Designing a minibinder for bacterial large ribosomal subunit protein uL24

The target is the bacterial large ribosomal subunit protein uL24.

Target sequence: MHVKTGDEVLIITGKDRGKRGKIKESRPKEQRVIVEGLNIVKRHMKPRGPTRPGGIIEMEAPIHVSNVMLICPKCGRASRTGHRFLEETDHKGRPKKVRYCKACDAVIDE

Starting binder, the first template: GEEEDAPFSLADVFGASEDDMDILMDFVLENVPNSPEFSKKLTEPMSNKEFRRELLGLLPRFRVFRAARRAARAAAAQ

Folding the sequences together gives this model.
């Protein structure tokens, strides 16, 4: 996926289109993300025994990744990302791979 | 959810698979020449139905765009 948890994204479709928010959870298997405070839906909860009568709760629903674009923290533009390798290495001696903003060429993952 | 997901995604509108996701993102960026202009269109008081219809108007352009990108990819993988 072109986005990950912690990224700020622009919502492109739906009731929240044009709004920005931070990804709080990613679901790569479904190609969806949960954006904090956005895509709020009302869910009818079933009663769960005599002490839990149910009701309506609000919760963030997943958003398909095709409906979000990364907002670069450096330039503030909606952009695509590329990858590059740093001279720094990880625990296994492999070059560290980071994302960069294709619009302003800034490294995003540091 | 039982009832309330977004009624559509860009992937659904354009018929884009996971393999097409980078092509779709490029297409969206090429049809957003400046951020302020795209942001203005996103915030217009427009229903999801109307917005989906506008996106569908771009579908023939996307198909041409995707075919070109797929052909270039296939040639490189030769």
């Amino acid at each position: 996926m072109h986005v990950k948890t912690g990224d700020e994204v622009l919502i492109i479709t739906g009731k929240d289109r044009g709004k920005r928010g931070k990804i709080k959870e990613s679901r790569p298997k479904e190609q969806r993300v949960i954006v904090e405070g956005l895509n709020i839906v009302k869910r009818h909860m079933k009663p769960r025994g005599p002490t839990r009568p149910g009701g309506i709760i609000e919760m963030e629903a997943p958003i398909h990744v095709s409906n979000v674009m990364l907002i670069c923290p450096k330039c503030g533009r909606a952009s695509r990302t590329g990858h590059r390798f740093l001279e720094e290495t990880d625990h296994k001696g492999r070059p560290k791979k980071v994302r960069y903003c294709k619009a302003c060429d800034a490294v995003i993952d540091e | 959810g039982e009832e309330e997901d977004a009624p559509f995604s860009l992937a659904d509108v354009f018929g884009a698979s996971e393999d097409d996701m980078d092509i779709l993102m490029d297409f969206v960026l090429e049809n957003v020449p400046n951020s302020p202009e795209f942001s203005k269109k996103l915030t217009e008081p427009m229903s999801n139905k109307e917005f989906r219809r506008e996106l569908l108007g771009l579908l023939p352009r996307f198909r041409v765009f995707r075919a070109a990108r797929r052909a270039a990819r296939a040639a490189a993988a030769q």

Every structure and every effect on binding described here is computed rather than measured.

1. Binder Leu42, in helix 3, rests against target Ile12 and Arg17 and makes a backbone hydrogen bond to that arginine. Is predicted binding enhanced by swapping Leu42 to Met? Result: No, it is essentially unaltered, and the template stays. Methionine loses the Arg17 contacts but still meets Ile12, so another hydrophobic side chain seems an adequate substitute.

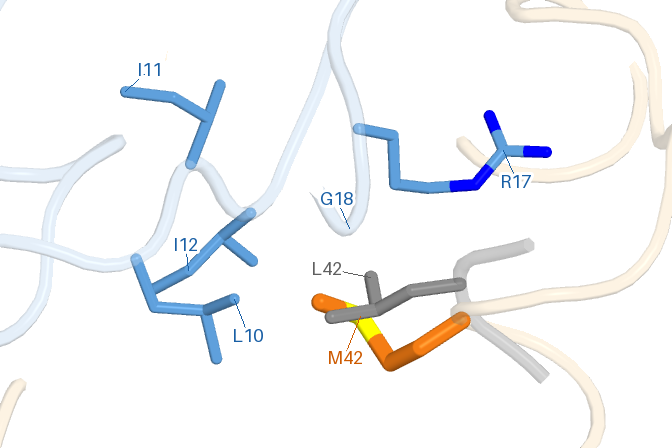
Leu42 to Met near target Ile12 and Arg17, with the old side chain gray, the new one orange and target residues blue. Dashes in these pictures mark polar contacts in a single prediction; the description keeps to bonds found in a majority of the models.

2. Binder Asp5, in the opening loop, has no lasting contact with the target. Is the Asp5 to Ser variant likely to gain or lose affinity? Result: Likely neither; predicted affinity holds, and the swap is not kept. The variant's placement is uncertain, but the charge appears dispensable.

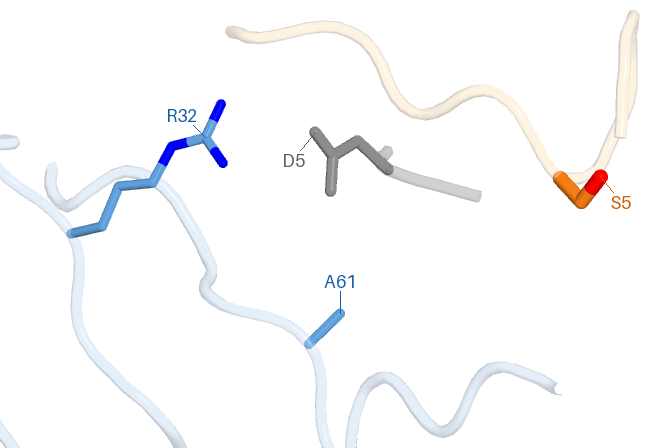
Asp5 to Ser, overlaid on the template's pose, with target Arg32 and Ala61.

3. In the same loop, binder Ser9 lies against target His64. Does Ser9 to Tyr help, hurt or make no difference? Result: It hurts predicted binding. No reliable bound arrangement emerges, though a bulky ring may be hard to fit beside the histidine.

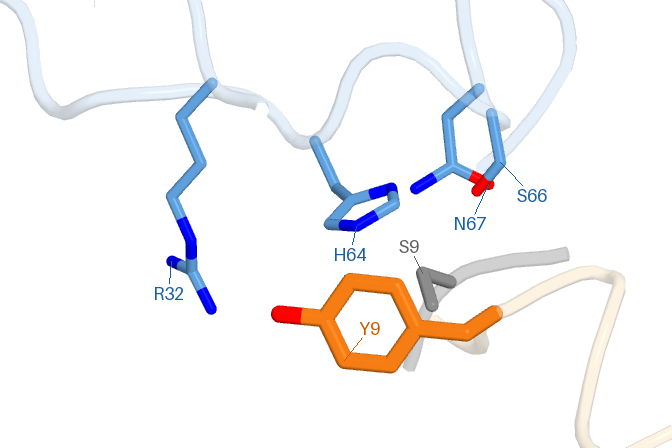
Ser9 to Tyr with target Arg32, His64, Ser66 and Asn67.

4. Binder Phe8 touches target Thr13 and makes a backbone hydrogen bond to Asn67. Binder Ala11, in helix 1, makes one to target Ser66, and the binder's loop residue Ser47 grazes target Arg17. Which way does binding move with Phe8 to Gln, Ala11 to Val and Ser47 to Asn together? Result: Downward, in the prediction. The variant cannot be placed with confidence. Losing the aromatic ring could matter, but no single swap can be blamed.

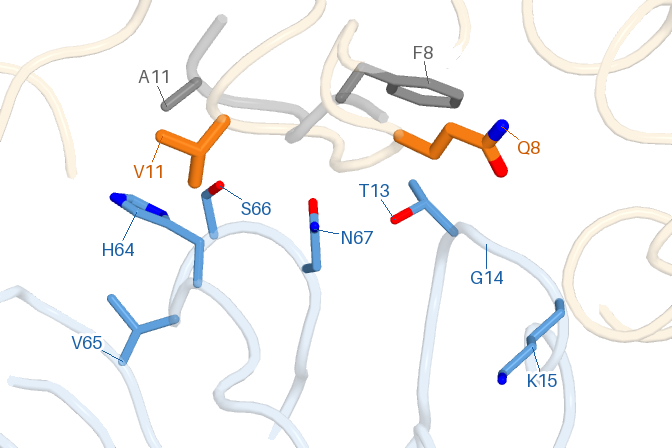
Phe8 to Gln and Ala11 to Val, overlaid on the template's pose, near target Thr13, Ser66 and Asn67.

5. Binder Met21, in helix 2, sits against target Ser66. Does Met21 to Ile raise binding? Result: It doesn't; predicted binding is flat, and methionine stays. A branched hydrophobic side chain seems tolerable, although its contacts remain uncertain.

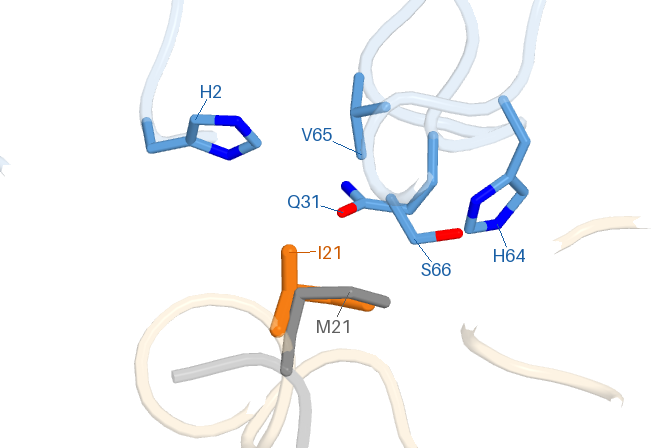
Met21 to Ile near target His2, Gln31 and Ser66.

6. Consider binder Phe8 alone, with its loop contacts to target Thr13 and Asn67. Is binding enhanced by Phe8 to Asn? Result: No, it is predicted to diminish. The bound geometry is unresolved. Both variants with a polar amide here fare worse, which suggests that the ring's nonpolar surface is useful against Thr13.

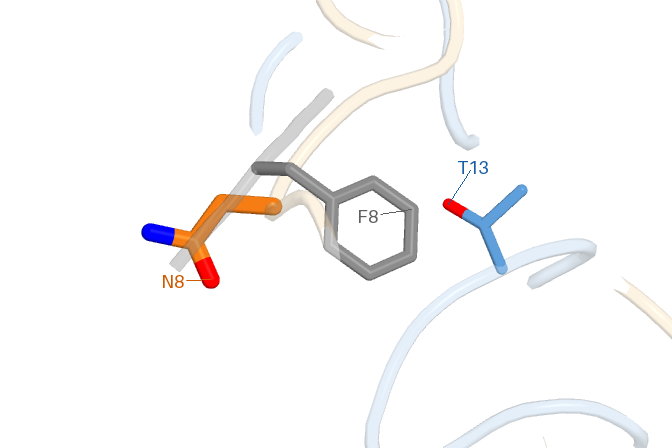
Phe8 to Asn with target Thr13.

7. Binder Ser47, in the loop before helix 4, only brushes target Arg17. Should we expect Ser47 to Tyr to gain or lose affinity? Result: It is expected to lose affinity. There is no dependable structure to explain why; perhaps this loop accommodates a small residue more easily. The starting design remains the template.

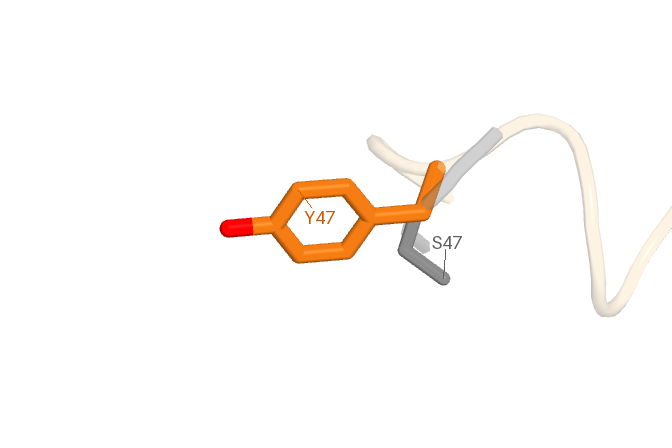
Ser47 to Tyr, with no target residue near enough to draw.

8. Binder Asp26, in helix 2, lies against target Arg80 and forms a salt bridge with it. How would you rate Asp26 to Gly: helpful, harmful or neutral? Result: It helps predicted binding, and this variant becomes the template. Glycine hardly reaches Arg80, but binder Asp22 now bridges to that arginine, and binder Met25 gains contact with target Met69. The benefit may come from the helix settling differently, more than from glycine itself.

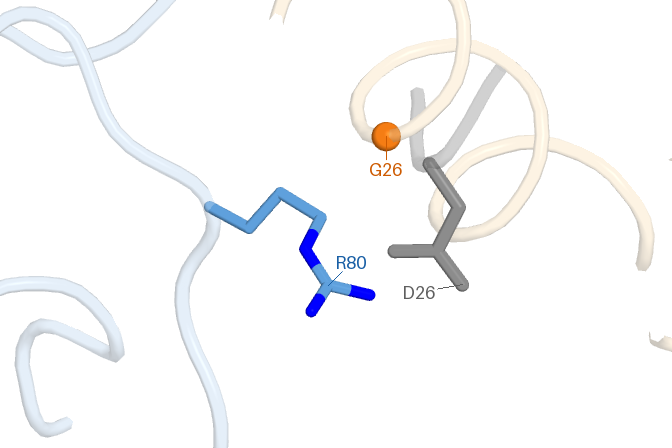
Asp26 to Gly with target Arg80.

9. Binder Ala6, in the opening loop, has no consistent partner on the target. In which direction does Ala6 to Glu shift predicted binding? Result: In neither, so alanine stays. Glutamate finds no partner either, which probably explains why the added charge matters little.

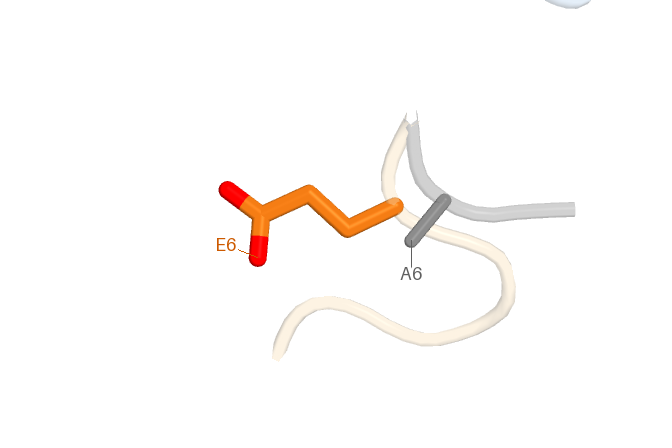
Ala6 to Glu, with no target residue within drawing range.

10. In the binder's helix 2, Leu24 skims target Ser66 and Glu30 makes no steady contact. In helix 4, Asn48 touches target Gly14 and hydrogen-bonds to its backbone. Does combining Leu24 to Phe, Glu30 to Gln and Asn48 to Thr raise binding? Result: It doesn't; it lowers predicted binding sharply. No trustworthy pose is found. Threonine might fall short of Gly14, or phenylalanine might crowd the binder's helices, but the effects cannot be separated.

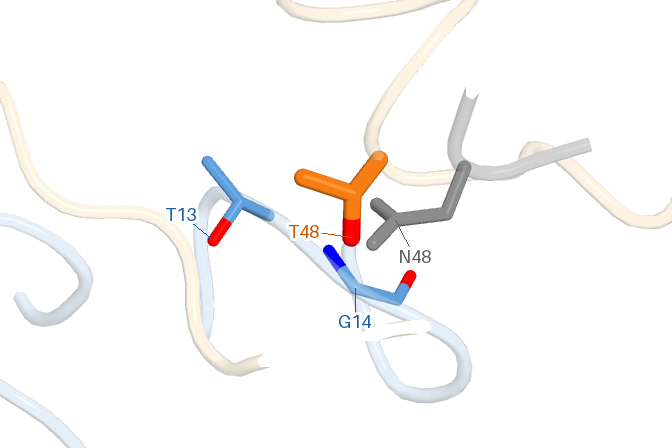
Asn48 to Thr, overlaid on the template's pose, with target Thr13 and Gly14.

11. Binder Leu55, in helix 4, makes only glancing contact with target Thr13. Is binding enhanced by Leu55 to His? Result: No, predicted binding is greatly diminished. Histidine holds no target contact. Elsewhere in the binder, Leu42 stops packing against target Arg17, Met46 loses its backbone hydrogen bond to that residue, and Asn48 loses its bond to target Gly14. Leucine probably supports the fold that positions these residues, a job poorly suited to a polar ring.

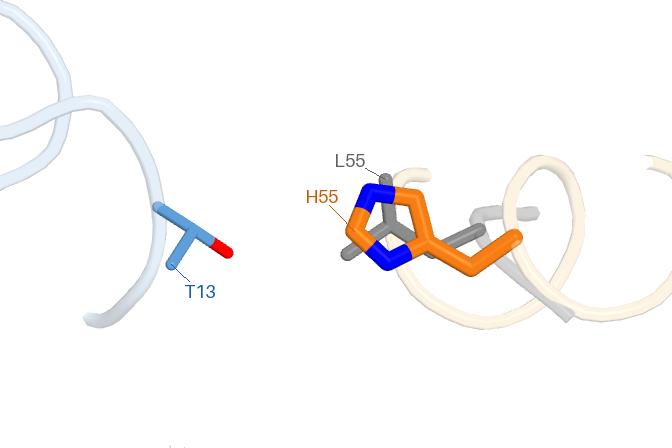
Leu55 to His with target Thr13.

12. Binder Glu18, in helix 2, leans on target Gln31. Is Glu18 to Ser likely to gain or lose affinity? Result: Likely neither; computed affinity holds, and glutamate stays. The shorter serine scarcely reaches Gln31, suggesting that this contact contributes little.

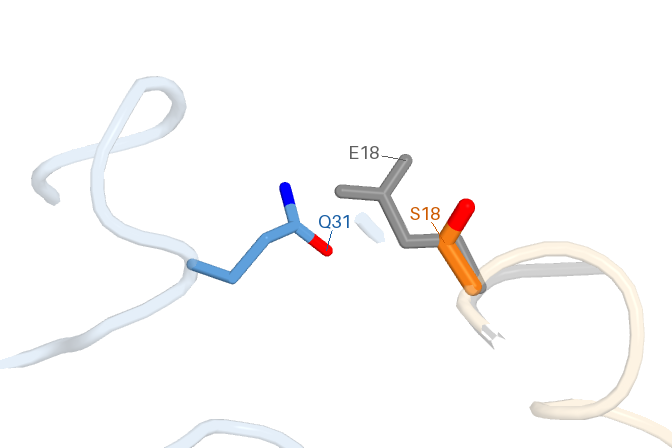
Glu18 to Ser with target Gln31.

13. Return to binder Ser9, beside target His64. Does Ser9 to Thr help, hurt or prove neutral? Result: It is neutral in the prediction and is not adopted. Threonine keeps the His64 contact, so there seems to be room for an extra methyl group where tyrosine fares poorly.

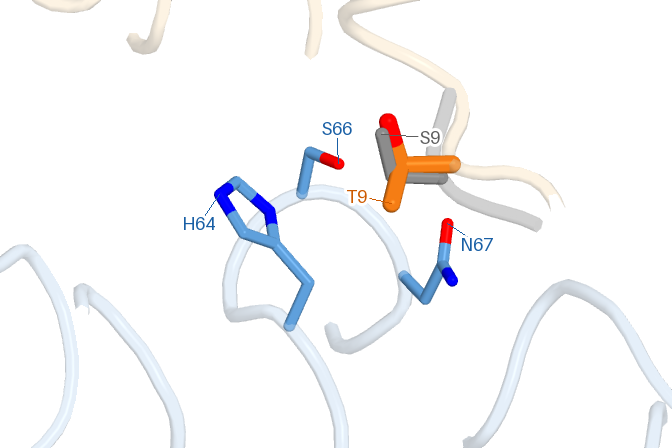
Ser9 to Thr with target His64, Ser66 and Asn67.

14. Binder Leu10, in helix 1, nestles against target Ile12, Thr13 and Ser66, with backbone hydrogen bonds to Ser66 and Asn67. Binder Met21 touches target His2 and Ser66, while binder Asp22 forms salt bridges with target Arg80 and Lys102. Which way does binding go with Leu10 to Ile, Met21 to Leu and Asp22 to Ala? Result: Steeply downward, as computed. The new contacts cannot be established. Alanine cannot form salt bridges, and isoleucine's branching could disturb helix 1, but none of these swaps is tested alone.

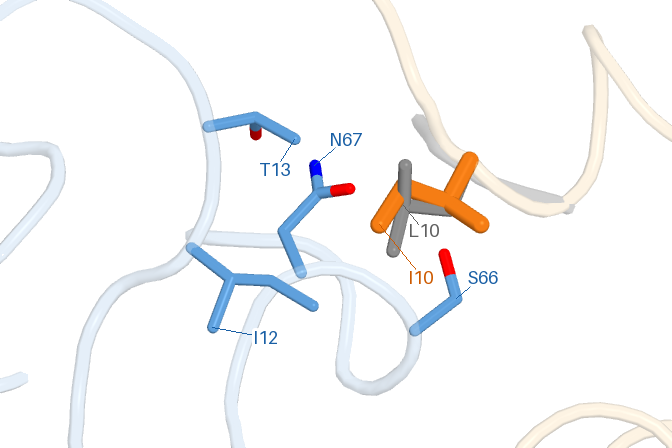
Binder Leu10 to Ile with target Ile12, Thr13, Ser66 and Asn67.

15. Binder Asp5, in the opening loop, and Pro33, in helix 2, both lack steady target contacts, while binder Ser9 meets target His64. Does combining Asp5 to Asn, Ser9 to Thr and Pro33 to Val raise binding? Result: It does, by a large predicted margin, and all three swaps enter the template. Asn5 remains unengaged, Thr9 keeps His64, and Val33 now reaches target Leu10. The gain comes even though binder Met46 loses its backbone bond to target Arg17 and binder Asn48 loses its contacts with target Gly14. Since Ser9 to Thr alone is neutral, valine's new hydrophobic contact is a plausible cause, but no variant isolates it.

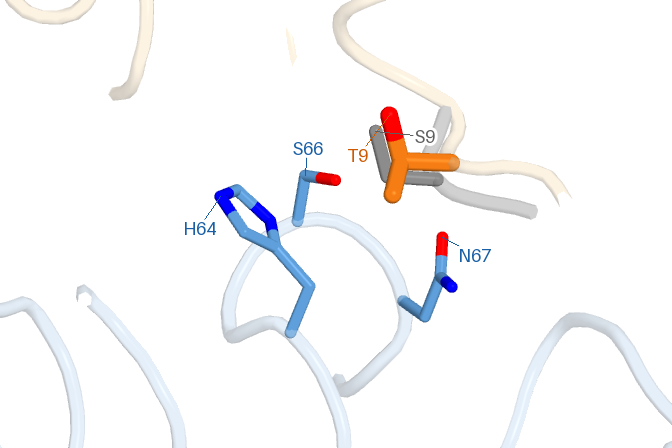
Ser9 to Thr in the combined variant, with target His64, Ser66 and Asn67.

16. Binder Gly26, in helix 2, has only faint contact with target Arg80. Is binding enhanced by Gly26 to Asp, which restores the original residue? Result: Yes, predicted binding is enhanced, and the swap is kept. Asp26 again forms a salt bridge with Arg80, binder Val33 adds contact with target Ile12, and binder Asn48 touches target Gly14 once more. Opposite swaps thus help in different templates, suggesting that the value of this aspartate depends on how the rest of the helix sits.

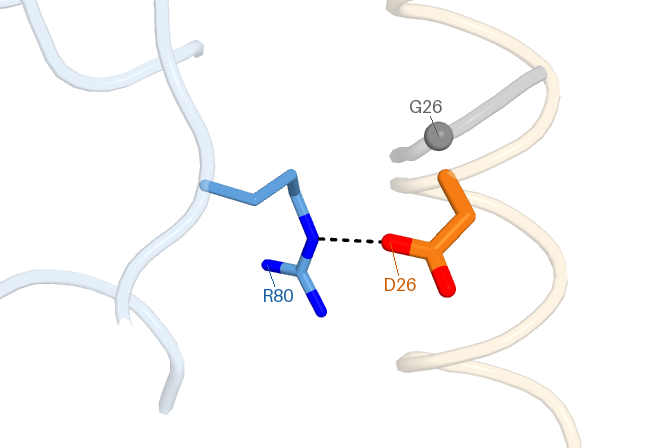
Gly26 to Asp with target Arg80.

This last variant is the best overall, with a confidently modelled interface and far better predicted binding than the starting design. Its net changes are Asp5 to Asn, Ser9 to Thr and Pro33 to Val.

Final sequence: GEEENAPFTLADVFGASEDDMDILMDFVLENVVNSPEFSKKLTEPMSNKEFRRELLGLLPRFRVFRAARRAARAAAAQ

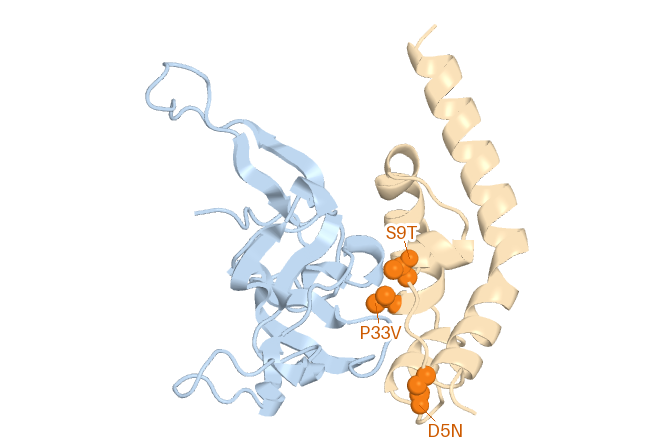
The final complex, with the target pale blue, the binder pale orange and side chains that differ from the start as orange spheres.

What, then, does this target want? The predictions favor hydrophobic side chains along the binder's helix 2: Met25, Val28 and Leu29 around target Met69, and Val33 against target Leu10 and Ile12. Beside them, they favor acidic partners for target Arg80, supplied by Asp22 and, depending on context, Asp26.

Near the binder's N terminus, the favored arrangement has an aromatic Phe8 against target Thr13, a small serine or threonine at position 9, and leucine at position 10. Backbone hydrogen bonds link binder positions 8, 10 and 11 to the target's Ser66 and Asn67. Target Arg17 is held by backbone bonds from binder positions 41, 42 and 44 and by the nonpolar side chains of binder Leu42 and Phe51.

The predictions argue against polar amides at binder position 8, tyrosine at 9 or 47, and histidine in place of Leu55, which seems to support the interface while hardly touching it. Binder positions 10, 22, 24 and 48 also deserve caution, though the evidence there comes only from combined swaps.